# Substitutions in a helical minibinder against ORF41

The target was this ORF41 sequence: MEFPGADKVIVLDTAVGGGKMKHLALRKPMPGDLRGLKLLDVIQMDAGAVANLVPRIALNGFTAQHFYQLEPADLLEVMTEVATFFTKEQLPTQ

The starting design was a 79-residue minibinder: SEEESEEELREAARDFERATRRFREAKRAIREEIEEEELDDDPDEEALELLFDALADWIEAARPYLAAYKRLKAALEAQ

This is the structural model for those sequences.
Amino acid sequence: MEFPGADKVIVLDTAVGGGKMKHLALRKPMPGDLRGLKLLDVIQMDAGAVANLVPRIALNGFTAQHFYQLEPADLLEVMTEVATFFTKEQLPTQ
Amino acid sequence: SEEESEEELREAARDFERATRRFREAKRAIREEIEEEELDDDPDEEALELLFDALADWIEAARPYLAAYKRLKAALEAQ
């Protein structure tokens, strides 16, 4: 499966959207994608904040409704991958 | 064998308990940083660095927690 422009592609263990959504393809968030969101809620990986952020950076039509259908393991995986956009873990170390 | 399956279940359970503890500690650390520093939605650069470091710890704890969860689930299904 190929999603041009994606920085991360997550394959769900349990498809959402009536079985039609098996992937979440994400690009890096830009400052405008955080508009109206509390930065501290995003840093804390608050589920509501992440549910609002994900559709803004999804490249494959993933919605907040899909987010709330995620099984627990898929939810944690999605939240973990979103968190990686906000850490120095993405920065070169040598 | 049944002995190998029972040993795997015990190991998976210990791994999950340890991973759960570490993940809870990482989540608490982010919350405590915000509360102790009385941070708001406009933290300065130094505060952001501390929060991003704590979030990195959260990520490092979350990945083993997810793996341990899946290992335990598989071990239980093998019973």

The site combined two helical parts of the target, one carrying Leu39, Leu40, Ile43 and Gln44, the other running from Pro72 to Thr84. Nearby loops added Met45, Phe86 and Leu91, along with the charged Asp13, Lys38 and Lys88. The binder met this surface mainly with its second helix, helped by its first helix and the connecting loop.

All structures here were computed rather than measured, so every effect on binding is a prediction. Each variant was built on, and compared with, the current lead, initially the starting design.

## A62G

Binder Ala62, in the second helix, lightly brushed the target's Leu76 and Thr80. With glycine there, the model judged the design far less likely to bind. Gly62 kept only the faint Leu76 contact, while binder Lys27 gained a hydrogen bond to the backbone of target Gln44. Losing the methyl group probably cost both packing and helix stability.

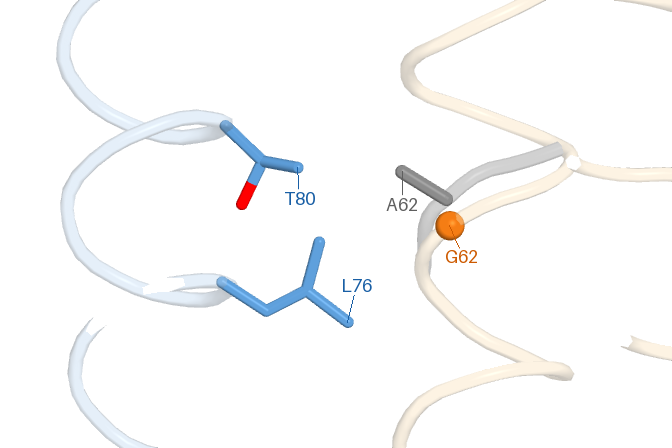
A62G near target Leu76 and Thr80, with the old side chain gray, the new one orange and target residues blue. Throughout, dashed lines are the polar contacts of just the one model drawn; a bond that most other predictions lack is treated as absent in the text.

## F52W and L55I

In the second helix, Phe52 packed against the target's Ile43 and Phe86, and Leu55 against its Met45 and Ala83. Changing both made predicted binding far less likely. No reliable pose emerged. The larger ring or isoleucine's branch near the backbone may have spoiled the fit, but their effects could not be separated.

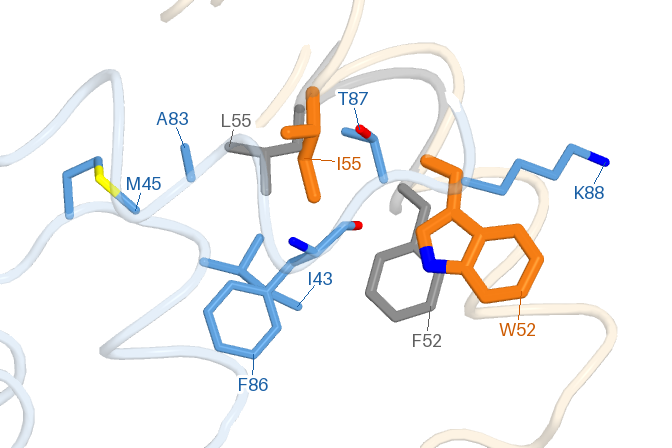
F52W and L55I with target Ile43, Met45, Ala83 and Phe86.

## L48R

Leu48, early in the second helix, grazed target Leu39 and Ile43. The arginine variant was less likely to bind, by the model. Arg48 retained just a glancing contact with Leu39, and its charge probably suited this hydrophobic edge poorly.

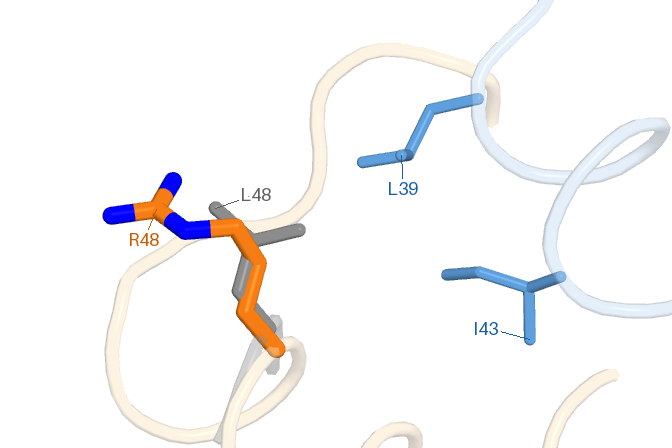
L48R beside target Leu39 and Ile43.

## D41R

The binder's loop residue Asp41 rested against target Lys38. Arginine left the design far less likely to bind in the model, which could not place it confidently. Repulsion from the lysine or a disturbed loop could explain this.

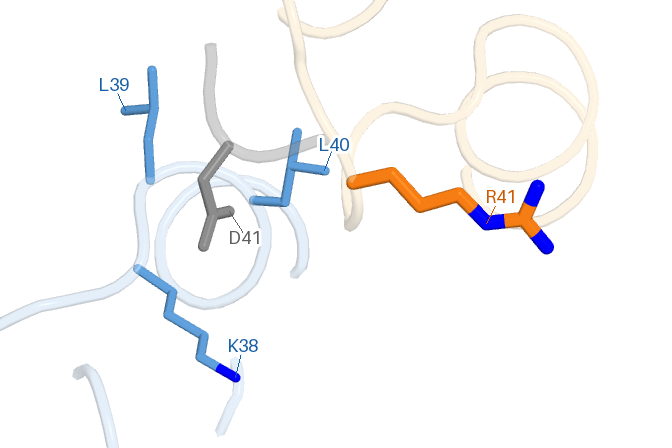
D41R overlaid on the earlier design's pose, near target Lys38, Leu39 and Leu40.

## D40F and D41E

This variant changed two loop aspartates: Asp40, which skimmed target Leu40, and Asp41, against target Lys38. Predicted binding became far less likely, and the pose was uncertain. Glutamate preserved the charge at position 41, so its extra length, the neighboring phenylalanine or both may have upset the loop.

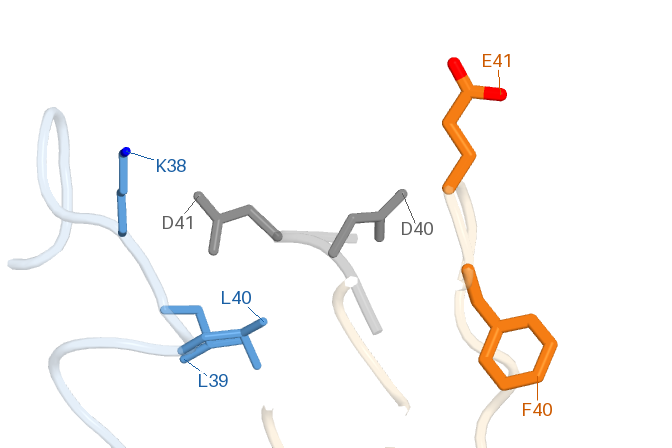
D40F and D41E overlaid on the earlier design's pose, near target Lys38, Leu39 and Leu40.

## L39V and A62D

The binder's loop residue Leu39 just reached target Leu40, while Ala62 lay lightly against target Leu76 and Thr80. The model rated the double variant far less likely to bind and found no convincing arrangement. Burying an aspartate near Leu76 could be costly, though valine may also have contributed.

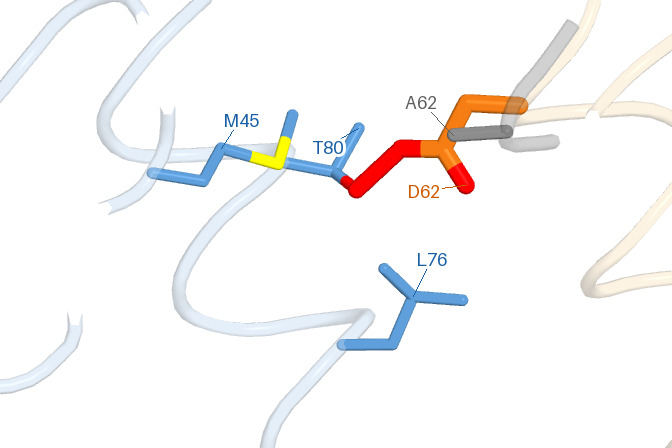
A62D with target Met45, Leu76 and Thr80.

## L55Y

Binder Leu55 sat against the target's Met45 and Ala83. Tyrosine alone made the design far less likely to bind, according to the model. No dependable pose remained, suggesting that this space could not take a large, rigid ring.

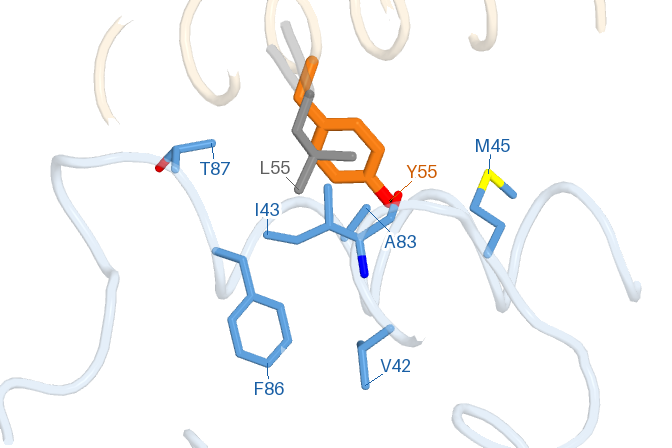
L55Y among target Ile43, Met45, Ala83 and Phe86.

## D40E

Asp40, in the binder's loop, made only marginal contact with target Leu40. With glutamate, the modeled likelihood of binding was about the same, and the current lead stayed. Glu40 kept that faint contact, although binder Pro43 lost its packing on target Leu39. This peripheral position apparently had room for a longer acid.

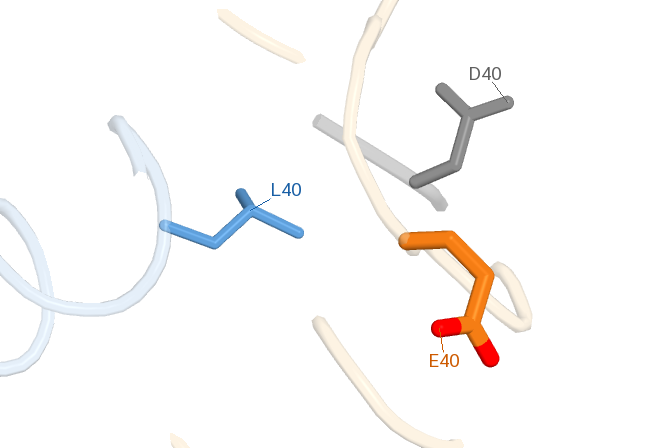
D40E beside target Leu40.

## Y65W

Tyr65, in the second helix, leaned on target Leu76. The model found the tryptophan variant less likely to bind. Trp65 still packed on Leu76, so the contacts offered no clear explanation, but the extra bulk reached no new partner.

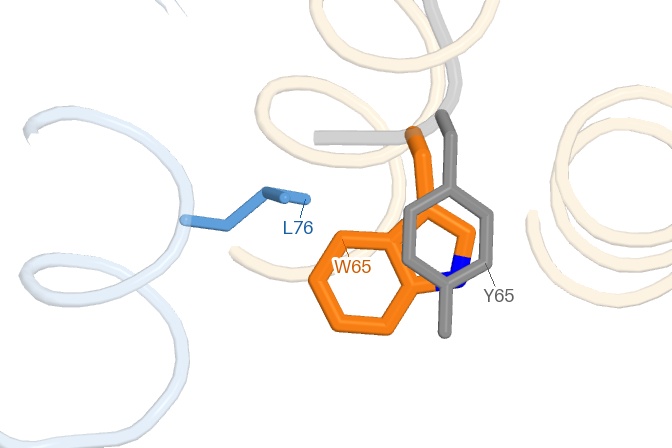
Y65W against target Leu76.

## F23L and L55E

Phe23 reached from the first helix to target Leu76, and Leu55 contacted target Met45 and Ala83. Together, these substitutions made binding far less likely in the prediction, with no trustworthy pose. A carboxylate in the hydrophobic center was a plausible cause, though losing the Phe23 ring could also have mattered.

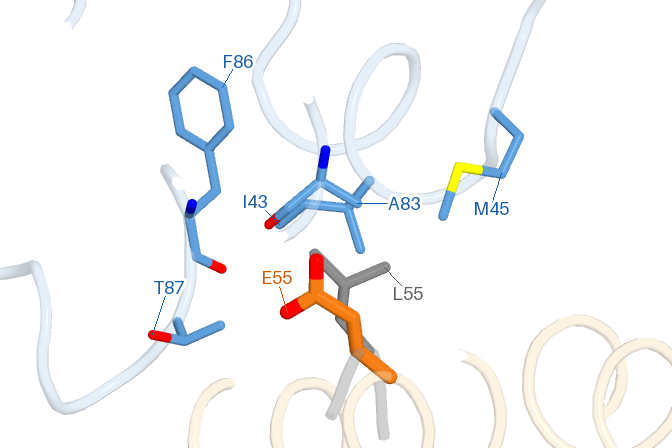
L55E among target Ile43, Met45, Ala83 and Phe86.

## W58E and L66F

Binder Trp58 spanned the target's Met45, Leu76, Met79, Thr80 and Ala83. Two turns along the helix, Leu66 met target Ala73, Leu76 and Glu77. The variant was predicted to be far less likely to bind, and its placement was unresolved. Glutamate presumably could not replace the broad indole surface, while phenylalanine's share remained unknown.

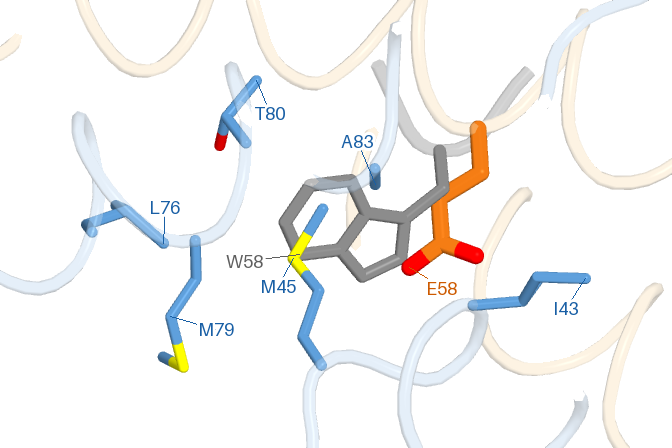
W58E with target Met45, Leu76, Met79, Thr80 and Ala83.

## L51N and K70E

In the second helix, Leu51 packed on target Ile43, and Lys70 formed a salt bridge with target Asp13. By the model, this pair was far less likely to bind. No firm pose was found. Either change could have hurt: asparagine offered a polar group to a hydrophobic partner, and glutamate faced another acid.

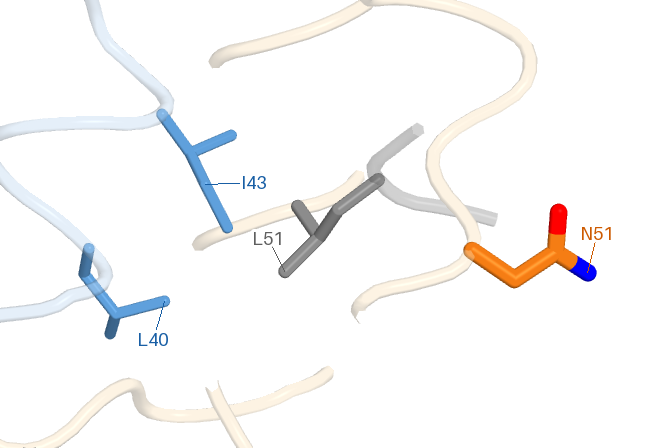
L51N overlaid on the earlier design's pose, near target Leu40 and Ile43.

## E60A and Y65K

Binder Glu60, in the second helix, had no consistent target contact, whereas Tyr65 lay on target Leu76. This variant was more likely to bind, by the model, and became the current lead.

Ala60 stayed clear of the target, and Lys65 packed on Leu76, presumably through its hydrocarbon stem. Binder Ala62 and Arg63 gained packing on target Thr80, while binder Leu66 left Leu76. A slimmer residue at 65 may have let the helix settle, consistent with the tryptophan result. Alanine may also have stabilized the helix, so neither substitution could take sole credit.

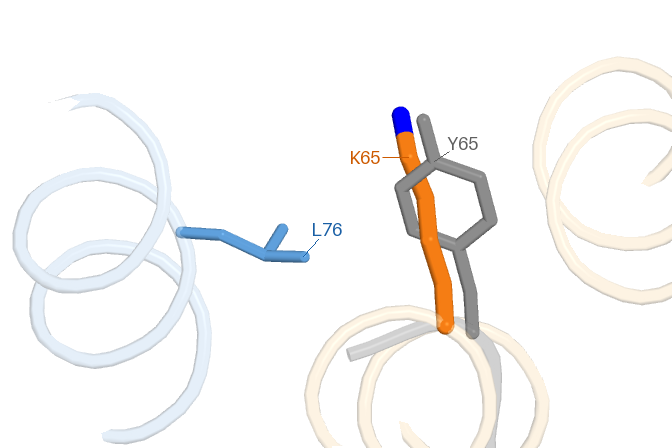
Y65K against target Leu76.

## D41E and W58N

In the new lead, Asp41 still touched target Lys38, and Trp58 covered target Met45, Met79, Thr80 and Ala83. Replacing both left the design far less likely to bind in the model, without a credible pose. Small, polar asparagine probably left that patch uncovered, although glutamate in the loop was also a suspect.

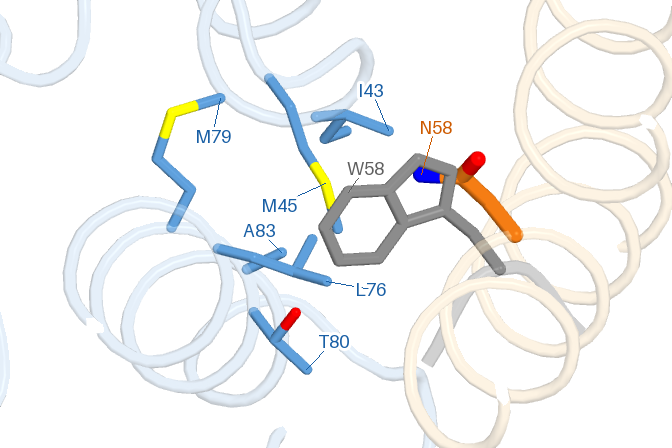
W58N with target Met45, Leu76, Met79, Thr80 and Ala83.

## L51F

Binder Leu51 rested on target Ile43. Phenylalanine there made predicted binding far less likely. Phe51 reached both Ile43 and Gln44, but the first helix changed partners. Its Ile30 and Ile34 lost target Gln44 as Lys27 gained it, Phe23 moved from target Leu76 to Met45, and Phe16 picked up Leu76. The larger ring may have pushed the binder into a poorer fit.

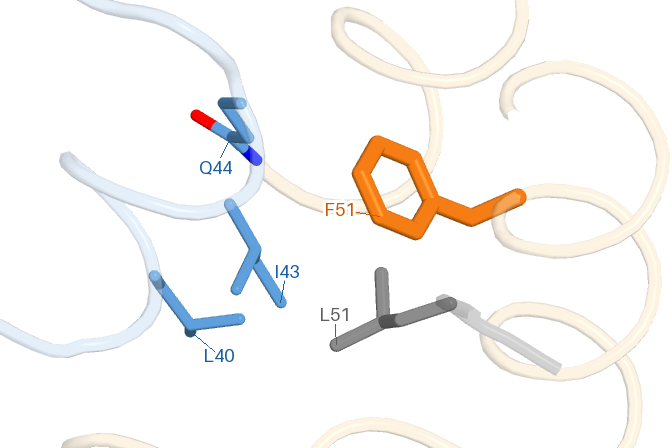
L51F beside target Leu40, Ile43 and Gln44.

## R22D

Arg22, in the first helix, had no lasting contact with the target. The aspartate variant came out less likely to bind in the model. Asp22 made no steady contact either, leaving the result unexplained at the interface. Aspartate's weak helix preference or the charge reversal may have mattered.

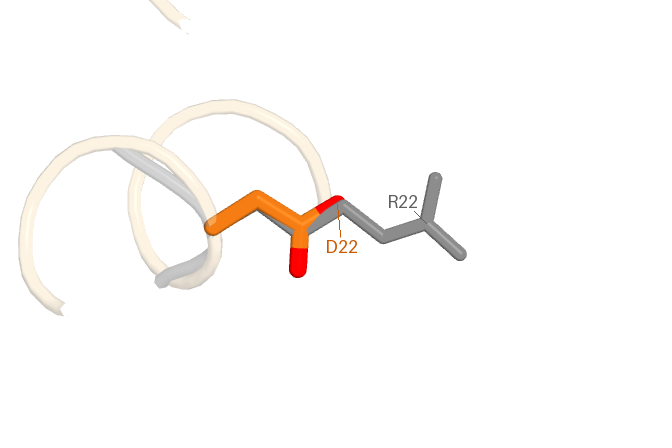
R22D, with no target residue close enough to draw.

## F23Y and L48M

Binder Phe23 packed on target Leu76, and Leu48 brushed target Leu39 and Ile43. The model considered this pair less likely to bind. Tyr23 kept Leu76, Met48 packed more fully on Leu39 and Ile43, and binder Leu66 regained Leu76. These added contacts did not account for the decline.

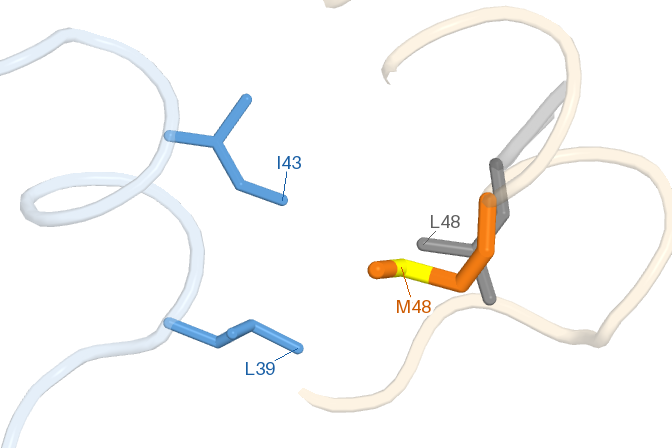
L48M beside target Leu39 and Ile43.

## I34V

Ile34, late in the first helix, packed against target Leu40 and Gln44. Valine made the design more likely to bind, by the model, and this variant became the current lead, retaining E60A and Y65K.

Val34 had no steady target contact. Binder Phe23 traded target Leu76 for Gln44 and Met45, and binder Phe16 reached Leu76. Binder Ile30 lost target Gln44, and Leu55 lost target Ala83. Trimming a methyl group may have eased crowding, but similar shifts had accompanied L51F, so the rearrangement alone did not explain the gain.

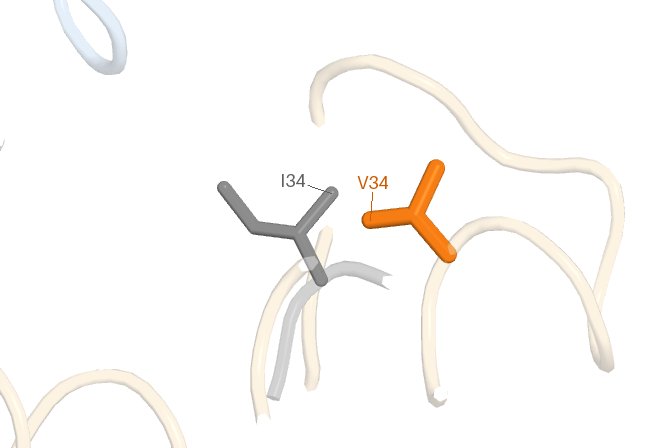
I34V with the old binder overlaid on the new pose and no target residue close enough to draw.

## Y69M and K70R

Late in the second helix, Tyr69 packed on target Ala73, and Lys70 now formed its salt bridge with target Glu77. With both replaced, the model rated the design more likely to bind, making it the current lead.

Met69 contacted target Pro72 as well as Ala73, and Arg70 bridged both Asp13 and Glu77. In the first helix, Phe23 returned to target Leu76 from Gln44 and Met45, Phe16 let go of Leu76, and Ile30 and Val34 packed on Gln44. Flexible methionine may have fitted the small target residues better, while arginine's broad charged group could serve two acids. Neither was tested alone.

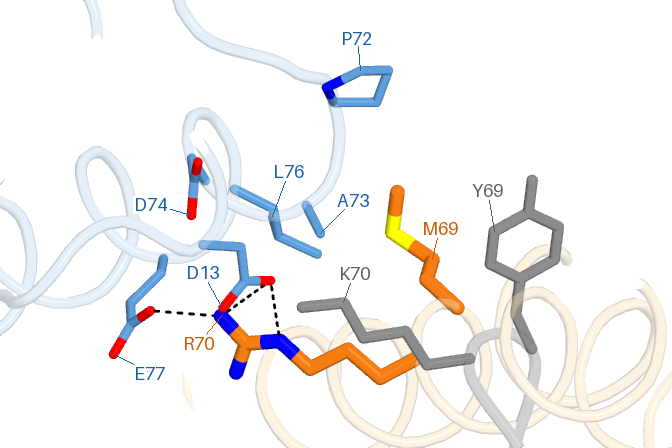
Y69M and K70R near target Asp13, Pro72, Ala73 and Glu77, with the old binder overlaid on the new pose.

## What the predictions favor against ORF41

The best design carried I34V, E60A, Y65K, Y69M and K70R. By the model, it was far more likely to bind than the starting design, and its interface was confidently predicted.

Its sequence was: SEEESEEELREAARDFERATRRFREAKRAIREEVEEEELDDDPDEEALELLFDALADWIAAARPKLAAMRRLKAALEAQ

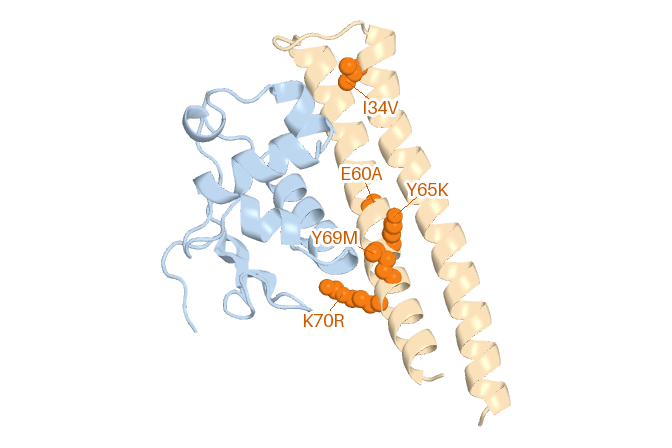
The final complex, with the target pale blue, the binder pale orange and side chains that differ from the start as orange spheres.

The predictions favor a closely fitted hydrophobic center on the binder's second helix. Leu51 and Phe52 covered target Ile43, Leu55 met Met45 and Phe86, and Trp58 spanned Met45, Met79, Thr80 and Ala83. Binder Ile59, Ala62 and Leu66 continued the stripe along the target helix. From the first helix, Phe23 touched target Leu76, while Ile30 and Val34 met Gln44, with valine preferred over isoleucine at 34.

Around that center, the predictions favor complementary charges: binder Glu49 with target Lys88, Arg63 with Glu81, Arg70 with Asp13 and Glu77, and Asp41 near Lys38. Flexible side chains at binder positions 65 and 69 suited target Leu76, Pro72 and Ala73, although each arrived with another substitution.

Single substitutions argue against aromatic rings at binder positions 51 and 55, tryptophan at 65, glycine at 62, arginine at 41 or 48, and aspartate at 22. Paired ones also caution, less directly, against polar or acidic residues at 51, 55, 58 and 62. In these models, extra contacts did not reliably make a better design.